# Tuning a nanobody against a group II intron maturase domain

The target was a Bacteroidota protein containing a group II intron maturase-specific domain, and the sequence used may represent just one domain of it. The site spanned helices and adjoining loops, mixing basic, aromatic and aliphatic side chains.

Target sequence: MSKIAELLKLKLRGWINYYSKFRMSEMRKLFKVLHLRLTKWIRNKYRRFRKKPWYVGYKYLQQLSRDFPNLFEHWQYEGFRP

Starting nanobody: EVQLVESGGGLVQAGGSLRLSCAASGSISDDDRMGWYRQAPGKQRVVVASILPDNLALYSNSVKGRFTISRDNAKNTVYLQMNSLKPEDTAVYYCWLLDDNVDSYWGQGTQVTVSS

Here is the predicted structure of the unmutated complex.
């Protein structure tokens, strides 16, 4: 499991608990922003993605979430996956 | 184009070990994500393990602690060390590669049969 995923796991649990008082649509918006940041991180970490359209990095993240839905806490909820 | 050739499958008793190998050829990058999937009779093909470019290994919960994925980039080969095998591990094991367009490539599969 990625060290970054482990560090974010505890933060995401706190965010989900904190935002449980908010509407689900607001929580989905927050996780969309998180996924755009993760996509940017993937594109910067793996240089071959820098030459590809942005959506290719996002597809990579989607594939990862399908195979490993426990990698990030929020991926266990279908509405919060990328 | 990418070709994947699996080897190392076979029949083994429960509690035993096997090591699968997958040799990759063609347009291969060290940055490609590779892994293993398996398909038991009558079931969907599911992920077993994946290895990311920085050698970060990810496992399904059913194999964590028993299976180890590794990669030898000099040989363009990925390995799956399977220990403490159980009858429920019986399946056809497929090597998998995800290229820089997020397109999947699959091997032909190798049968693993674990007898009780």
């Amino acid at each position: 499991m990625s060290k970054i995923a482990e560090l974010l796991k505890l933060k995401l649990r706190g965010w989900i608990n904190y935002y449980s008082k908010f509407r689900m649509s607001e929580m989905r918006k927050l996780f969309k922003v998180l996924h755009l940041r993760l996509t940017k991180w993937i594109r910067n970490k793996y240089r071959r993605f820098r030459k590809k359209p942005w959506y290719v990095g996002y597809k990579y993240l989607q594939q990862l979430s399908r195979d490993f839905p426990n990698l990030f806490e929020h991926w266990q909820y279908e509405g919060f996956r990328p | 184009e990418v070709q994947l050739v699996e080897s190392g499958g076979g029949l083994v008793q429960a509690g035993g070990s096997l090591r699968l190998s997958c040799a990759a050829s063609g347009s291969i990058s060290d940055d490609d994500r590779m892994g293993w999937y398996r398909q038991a009779p009558g079931k969907q093909r599911v992920v077993v393990a994946s290895i990311l470019p920085d050698n970060l290994a990810l496992y399904s919960n059913s194999v964590k602690g028993r299976f180890t994925i590794s990669r030898d980039n000099a040989k363009n080969t990925v390995y799956l060390q399977m220990n403490s095998l159980k009858p429920e591990d019986t399946a056809v094991y497929y090597c998998w590669l995800l290229d820089d367009n997020v397109d999947s490539y699959w091997g032909q599969g190798t049968q693993v049969t674990v007898s009780s």

Structures and binding effects were all modelled on a computer, and none was measured. Numbering runs sequentially along each chain, without an antibody scheme. Every mutation was in the nanobody, and each round was built on and compared with the best design so far, called the reference.

## CDR3 and its neighbouring loops

Round 1 combined P53G and L98Q and was predicted to bind worse. In the reference, Pro53 of CDR2 rested on the target's Tyr46, and Leu98 of CDR3 on its Tyr60 and Gln63. Glycine removes a ring and loosens the backbone, while glutamine is polar, but no reliable pose emerged to show which mattered.

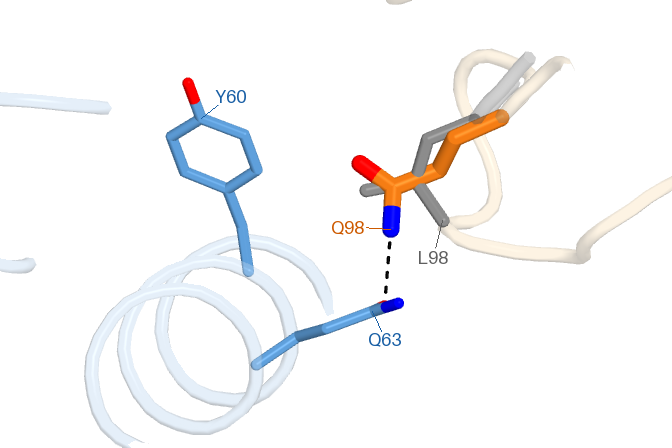
L98Q beside target Tyr60 and Gln63, with the old side chain gray, the new one orange and target residues blue. These views use one predicted model apiece and draw its polar contacts as dashes; the description keeps to bonds found in a majority of the models.

Round 2, R33G with N101R, gave a large predicted loss. Arg33 of CDR1 had lain against target Tyr60 and Leu64 and hydrogen-bonded to Gln63, while Asn101 of CDR3 had bonded to target Lys52. The variant could not be placed confidently. Stripping one side chain and setting a positive charge near a lysine were both plausible costs.

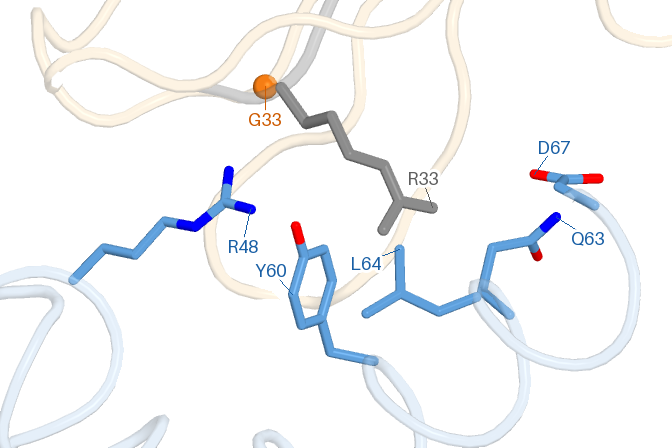
R33G with target Arg48, Tyr60, Gln63 and Leu64.

In round 3, L58F, L98Y and D100A were together expected to reduce affinity sharply. Aromatic rings replaced Leu58, a CDR2 contact for target Phe68 and Leu71, and Leu98. Alanine removed the charge with which Asp100 had paired with target Lys52. Without a dependable pose, crowding and the missing salt bridge remained guesses.

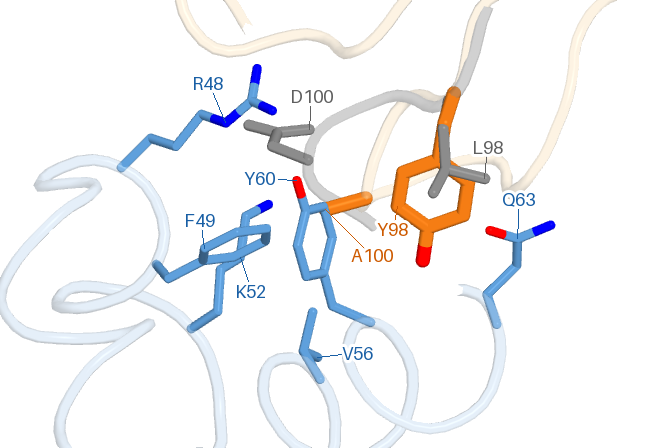
D100A and L98Y, laid onto the reference pose, near target Arg48, Lys52, Tyr60 and Gln63.

Round 4 introduced R33F, L98Q and D100E, and the result was predicted to bind better, becoming the reference. Phe33 packed against the target's Tyr46, Arg48 and Tyr60, where a flat ring suits both aromatic and arginine neighbours. Gln98 hydrogen-bonded to target Arg48 and Gln63, and Glu100 kept touching Arg48 and Lys52, though without the salt bridge. Binder Asp31 and Asp32 gave up their bonds to Arg48, while binder Leu52 and Asp54 gained contact with Tyr46. L98Q had also featured in round 1, so its value may have depended on its companions.

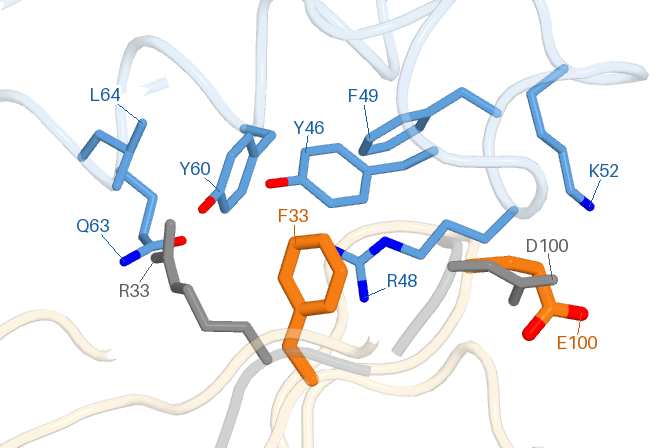
R33F and D100E among target Tyr46, Arg48, Lys52 and Tyr60.

P53Y and E100W, in round 5, were predicted to be highly damaging. Large rings replaced the proline beside target Tyr46 and the glutamate beside target Arg48 and Lys52. No convincing complex formed, perhaps because of the added bulk or the loss of an acid facing basic residues.

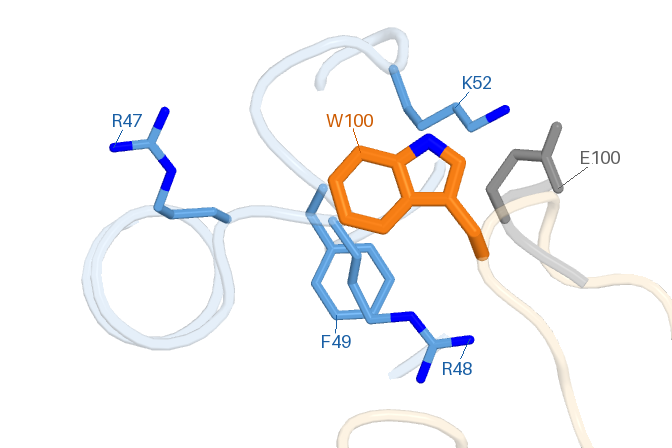
E100W beside target Arg47, Arg48 and Lys52.

## CDR1 and the surrounding contacts

Round 6 paired D32I with F33Y, for a large predicted loss. Asp32 had only grazed target Arg48, whereas Phe33 had sat among Tyr46, Arg48 and Tyr60. The pose became uncertain, leaving open whether the lost charge or the added hydroxyl was responsible.

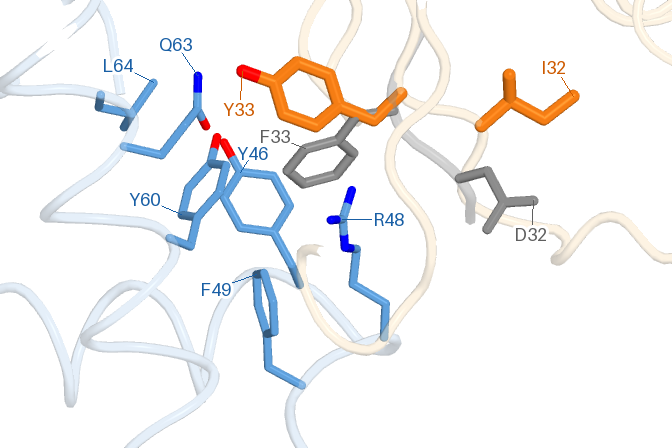
F33Y and D32I near target Tyr46, Arg48 and Tyr60.

Round 7 combined F33Y with L58W and was predicted to bind far worse. Leu58 had been leaning on target Phe68, and tryptophan may have been too large there. With no trustworthy pose, its effect could not be separated from that of Tyr33.

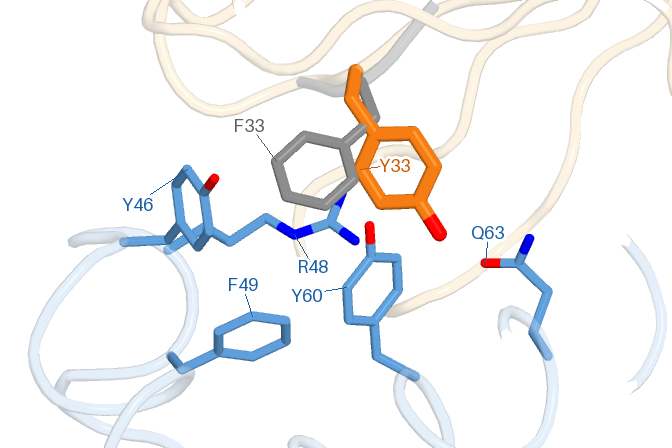
F33Y, laid onto the reference pose, with target Tyr46, Arg48 and Tyr60.

In round 8, D54E, E100D and D103G were expected to reduce affinity greatly. Asp54 had formed a salt bridge with target Lys45, Asp103 of CDR3 another with Lys59, and Glu100 had reached Arg48 and Lys52. The first two mutations preserved charge but altered reach, which can matter for ion pairs, and the third removed an acid. No reliable placement was found.

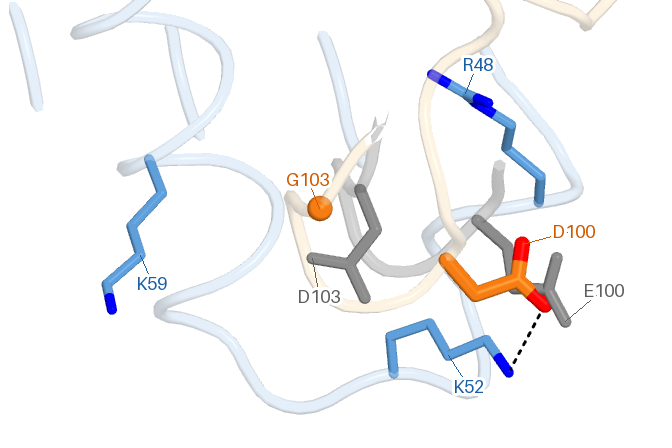
E100D and D103G with target Arg48, Lys52 and Lys59.

Round 9, F33Y with N101Y, was a predicted loss. Tyr33 contacted target Tyr60 and Leu64, abandoning Tyr46 and Arg48, which suggested that the hydroxyl fitted poorly in the phenylalanine's place. Tyr101 merely lay against target Lys52, whereas asparagine had hydrogen-bonded to it and, through a backbone bond, to Lys59. Binder Gln98 also lost its bond to target Gln63.

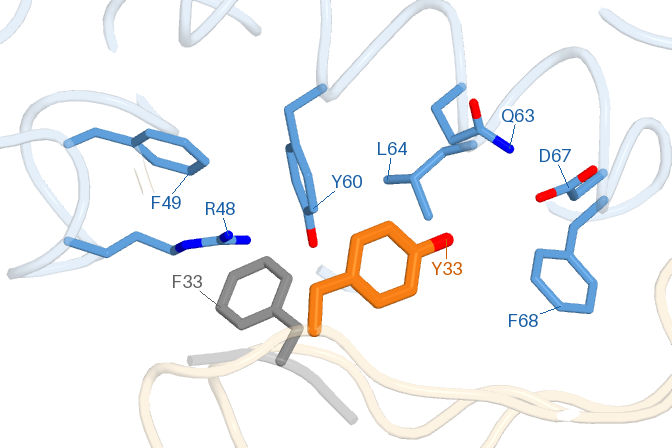
F33Y near target Arg48, Tyr60 and Leu64.

The CDR3 mutations of round 10, N101D, V102L and D103S, were predicted to be tolerated, leaving the reference unchanged. Asp101 formed a salt bridge with target Lys52, and Leu102 covered Val56, Lys59 and Tyr60 just as valine had. Ser103 lost the bridge to target Lys59, so one ion pair may have offset the other.

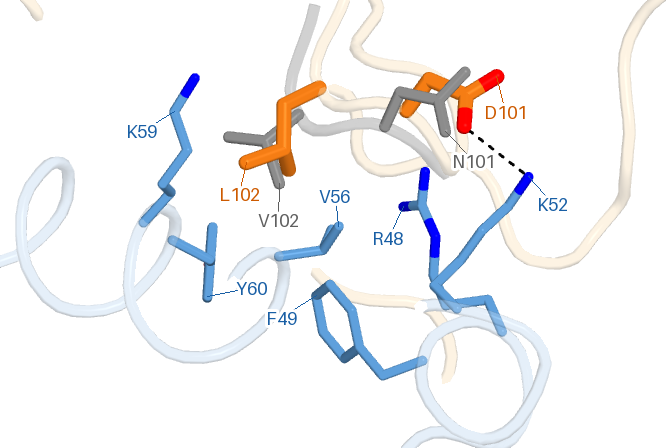
V102L and N101D with target Lys52, Val56, Lys59 and Tyr60.

Round 11 brought D31E and L56T, a predicted gain that was carried forward. Asp31 in CDR1 had only touched target Arg47, but the longer glutamate added a salt bridge. In CDR2, Leu56 had contacted target Met1, whereas threonine just brushed Tyr46. The new ion pair was a plausible explanation, although neither mutation was tested alone.

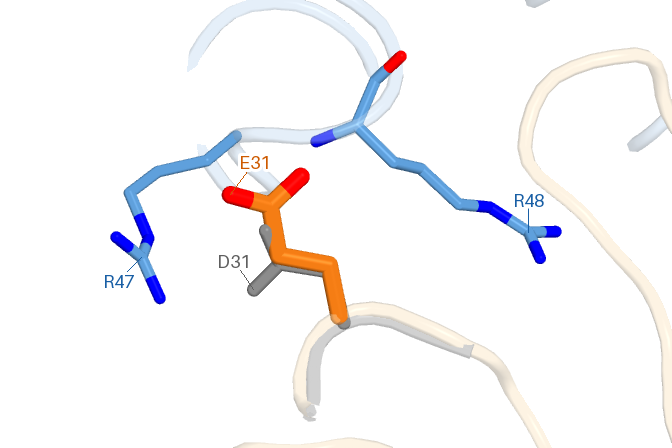
D31E beside target Arg47 and Arg48.

With E31S, F33V and L58M, round 12 was predicted to bind about as well as the reference, which stayed. Ser31 traded the bridge to target Arg47 for a backbone hydrogen bond with Arg48, and Val33 kept little of the ring's packing. Flexible Met58 reached target Met1 and Leu64 as well as Phe68, possibly compensating. Binder Asp54 also lost its bridge to target Lys45, so neither that pair nor Phe33 appeared indispensable.

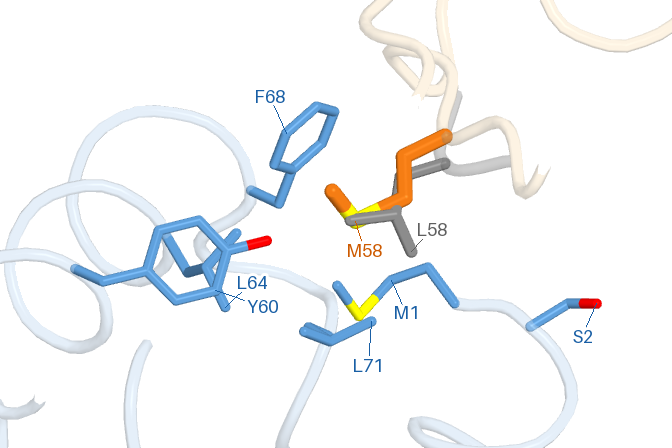
L58M with target Met1, Leu64 and Phe68.

## CDR2 and the far end of CDR3

Round 13, D54Y plus D103A, was predicted to be very damaging. Tyr54 still touched target Tyr46 but lost aspartate's hydrogen bond to it and the salt bridge to Lys45. Ala103 gave up the bridge to target Lys59. Each bridge had vanished before with no net predicted cost, so losing both, or adding bulk at 54, may have been the problem.

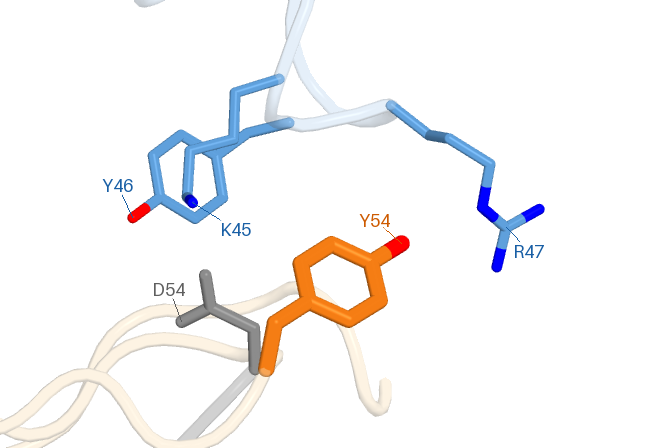
D54Y beside target Lys45, Tyr46 and Arg47.

F33Q and S50L, in round 14, were expected to reduce affinity. Gln33 touched and hydrogen-bonded to target Tyr60 but no longer packed on Tyr46 or Arg48, and binder Gln98 lost its packing on Arg48 too. Leu50 in CDR2 met target Phe68, as serine already had, so its larger side chain found no new partner.

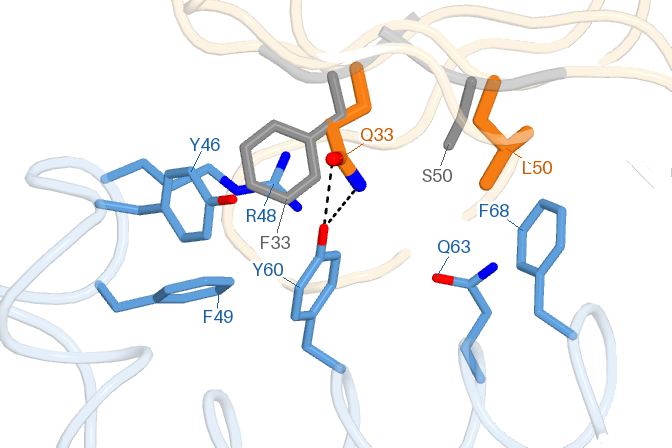
F33Q and S50L with target Tyr46, Arg48, Tyr60 and Phe68.

Round 15 combined F33Y and Q98Y and was predicted to bind much worse. Gln98 had linked target Arg48 and Gln63 through hydrogen bonds, which a rigid phenol would be unlikely to reproduce, and Phe33 had shared Arg48 with it. The variant had no well-defined pose to check this against.

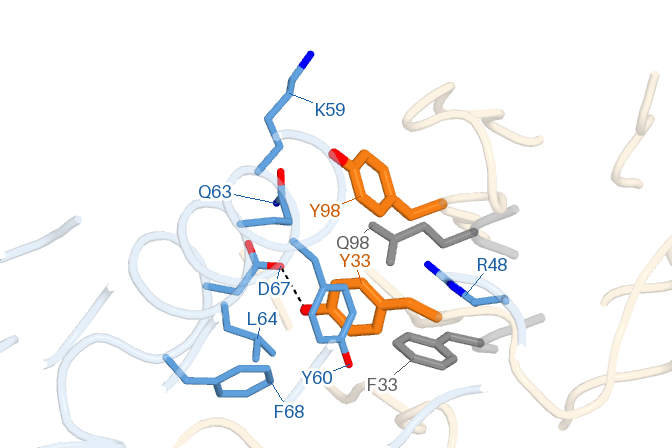
F33Y and Q98Y near target Arg48, Tyr60 and Gln63.

In round 16, V102S and S104N in CDR3 were expected to enhance affinity, and both entered the reference. Ser102 exchanged valine's packing on target Val56, Lys59 and Tyr60 for a hydrogen bond to Arg48. Position 104 made no lasting target contact before or after. The new bond may have helped, but binder Glu31 lost its salt bridge and Gln98 and Asn101 lost backbone bonds, so the contacts explained the result only partly.

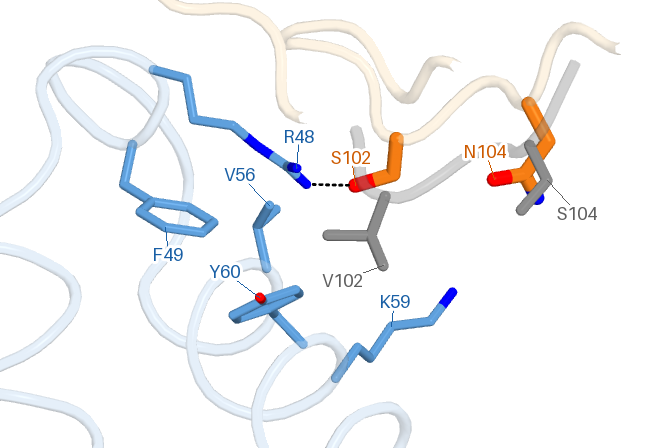
V102S with target Arg48, Val56, Lys59 and Tyr60.

Round 17, with F33E, S50W and P53I, produced a large predicted loss. Glu33 touched target Arg48 and bonded to Tyr60 but lacked phenylalanine's contacts with Tyr46 and Phe49. Trp50 spread beyond target Phe68 to Tyr60, Gln63 and Leu64, and Ile53 stayed on Tyr46. Meanwhile, binder Asp54 lost its bonds to target Lys45 and Tyr46, and binder Leu52 left Tyr46, suggesting that the added bulk had displaced CDR2.

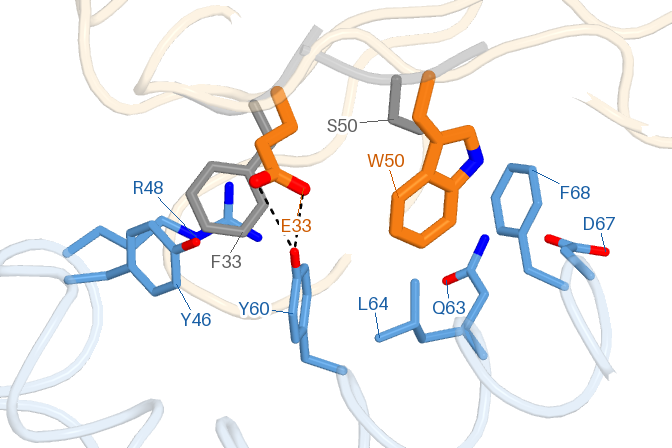
F33E and S50W among target Tyr46, Arg48, Tyr60, Leu64 and Phe68.

Round 18, L58I with D103Y, was predicted to be neutral and was not adopted. Isoleucine packed against target Phe68 as leucine had. Asp103 no longer had a stable target contact in this reference, and tyrosine made none either.

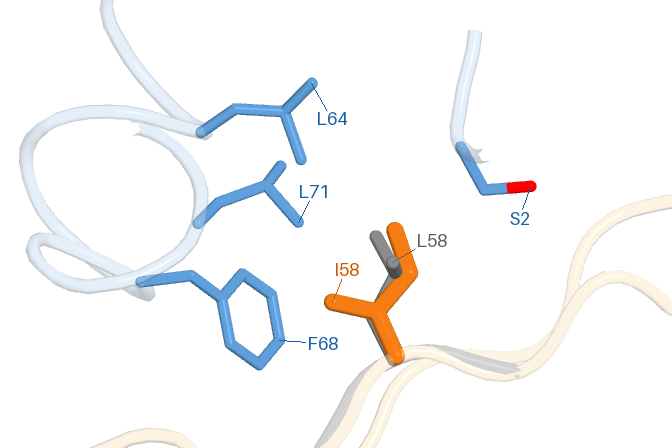
L58I with target Leu64, Phe68 and Leu71.

## What the target wants from a binder

The best design came from round 16 and carried D31E, R33F, L56T, L98Q, D100E, V102S and S104N. It was predicted to bind far better than the starting nanobody, with moderate confidence in the modelled interface.

Final nanobody: EVQLVESGGGLVQAGGSLRLSCAASGSISDEDFMGWYRQAPGKQRVVVASILPDNTALYSNSVKGRFTISRDNAKNTVYLQMNSLKPEDTAVYYCWLQDENSDNYWGQGTQVTVSS

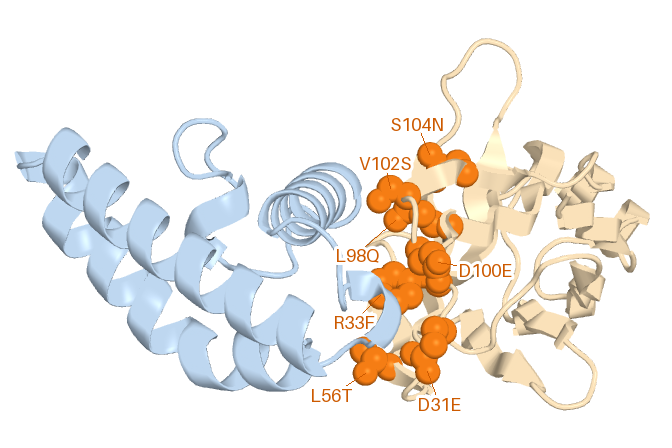
The whole final complex, with the target pale blue, the nanobody pale orange and side chains that differ from the start as orange spheres.

Because mutations always came in groups, the preferences at single positions were inferences. The predictions favored surrounding the target's Arg48 with Phe33, Gln98, Glu100 and Ser102. Phenylalanine at 33 also met target Tyr46, Phe49 and Tyr60, although valine was tolerated alongside other changes. Gln98 supplied an amide linking Arg48 to Gln63.

Around that centre, the predictions favored acidic or polar partners for the target's basic residues: Glu31 by Arg47, Asp54 by Lys45, and Asn or Asp at 101 by Lys52. Binder Leu52 and Pro53 covered target Tyr46. Target Phe68 suited a small Ser50 and a medium-sized Leu, Ile or Met at 58, while framework Tyr37 and Val47 contacted target Asp67.

The predictions argued against tyrosine, glutamine, glutamate or glycine at 33, aromatics at 58, 98 or 100, arginine or tyrosine at 101, enlarging Ser50, and replacing Pro53 or Asp54. Every variant with one of those changes was predicted to bind worse than its reference.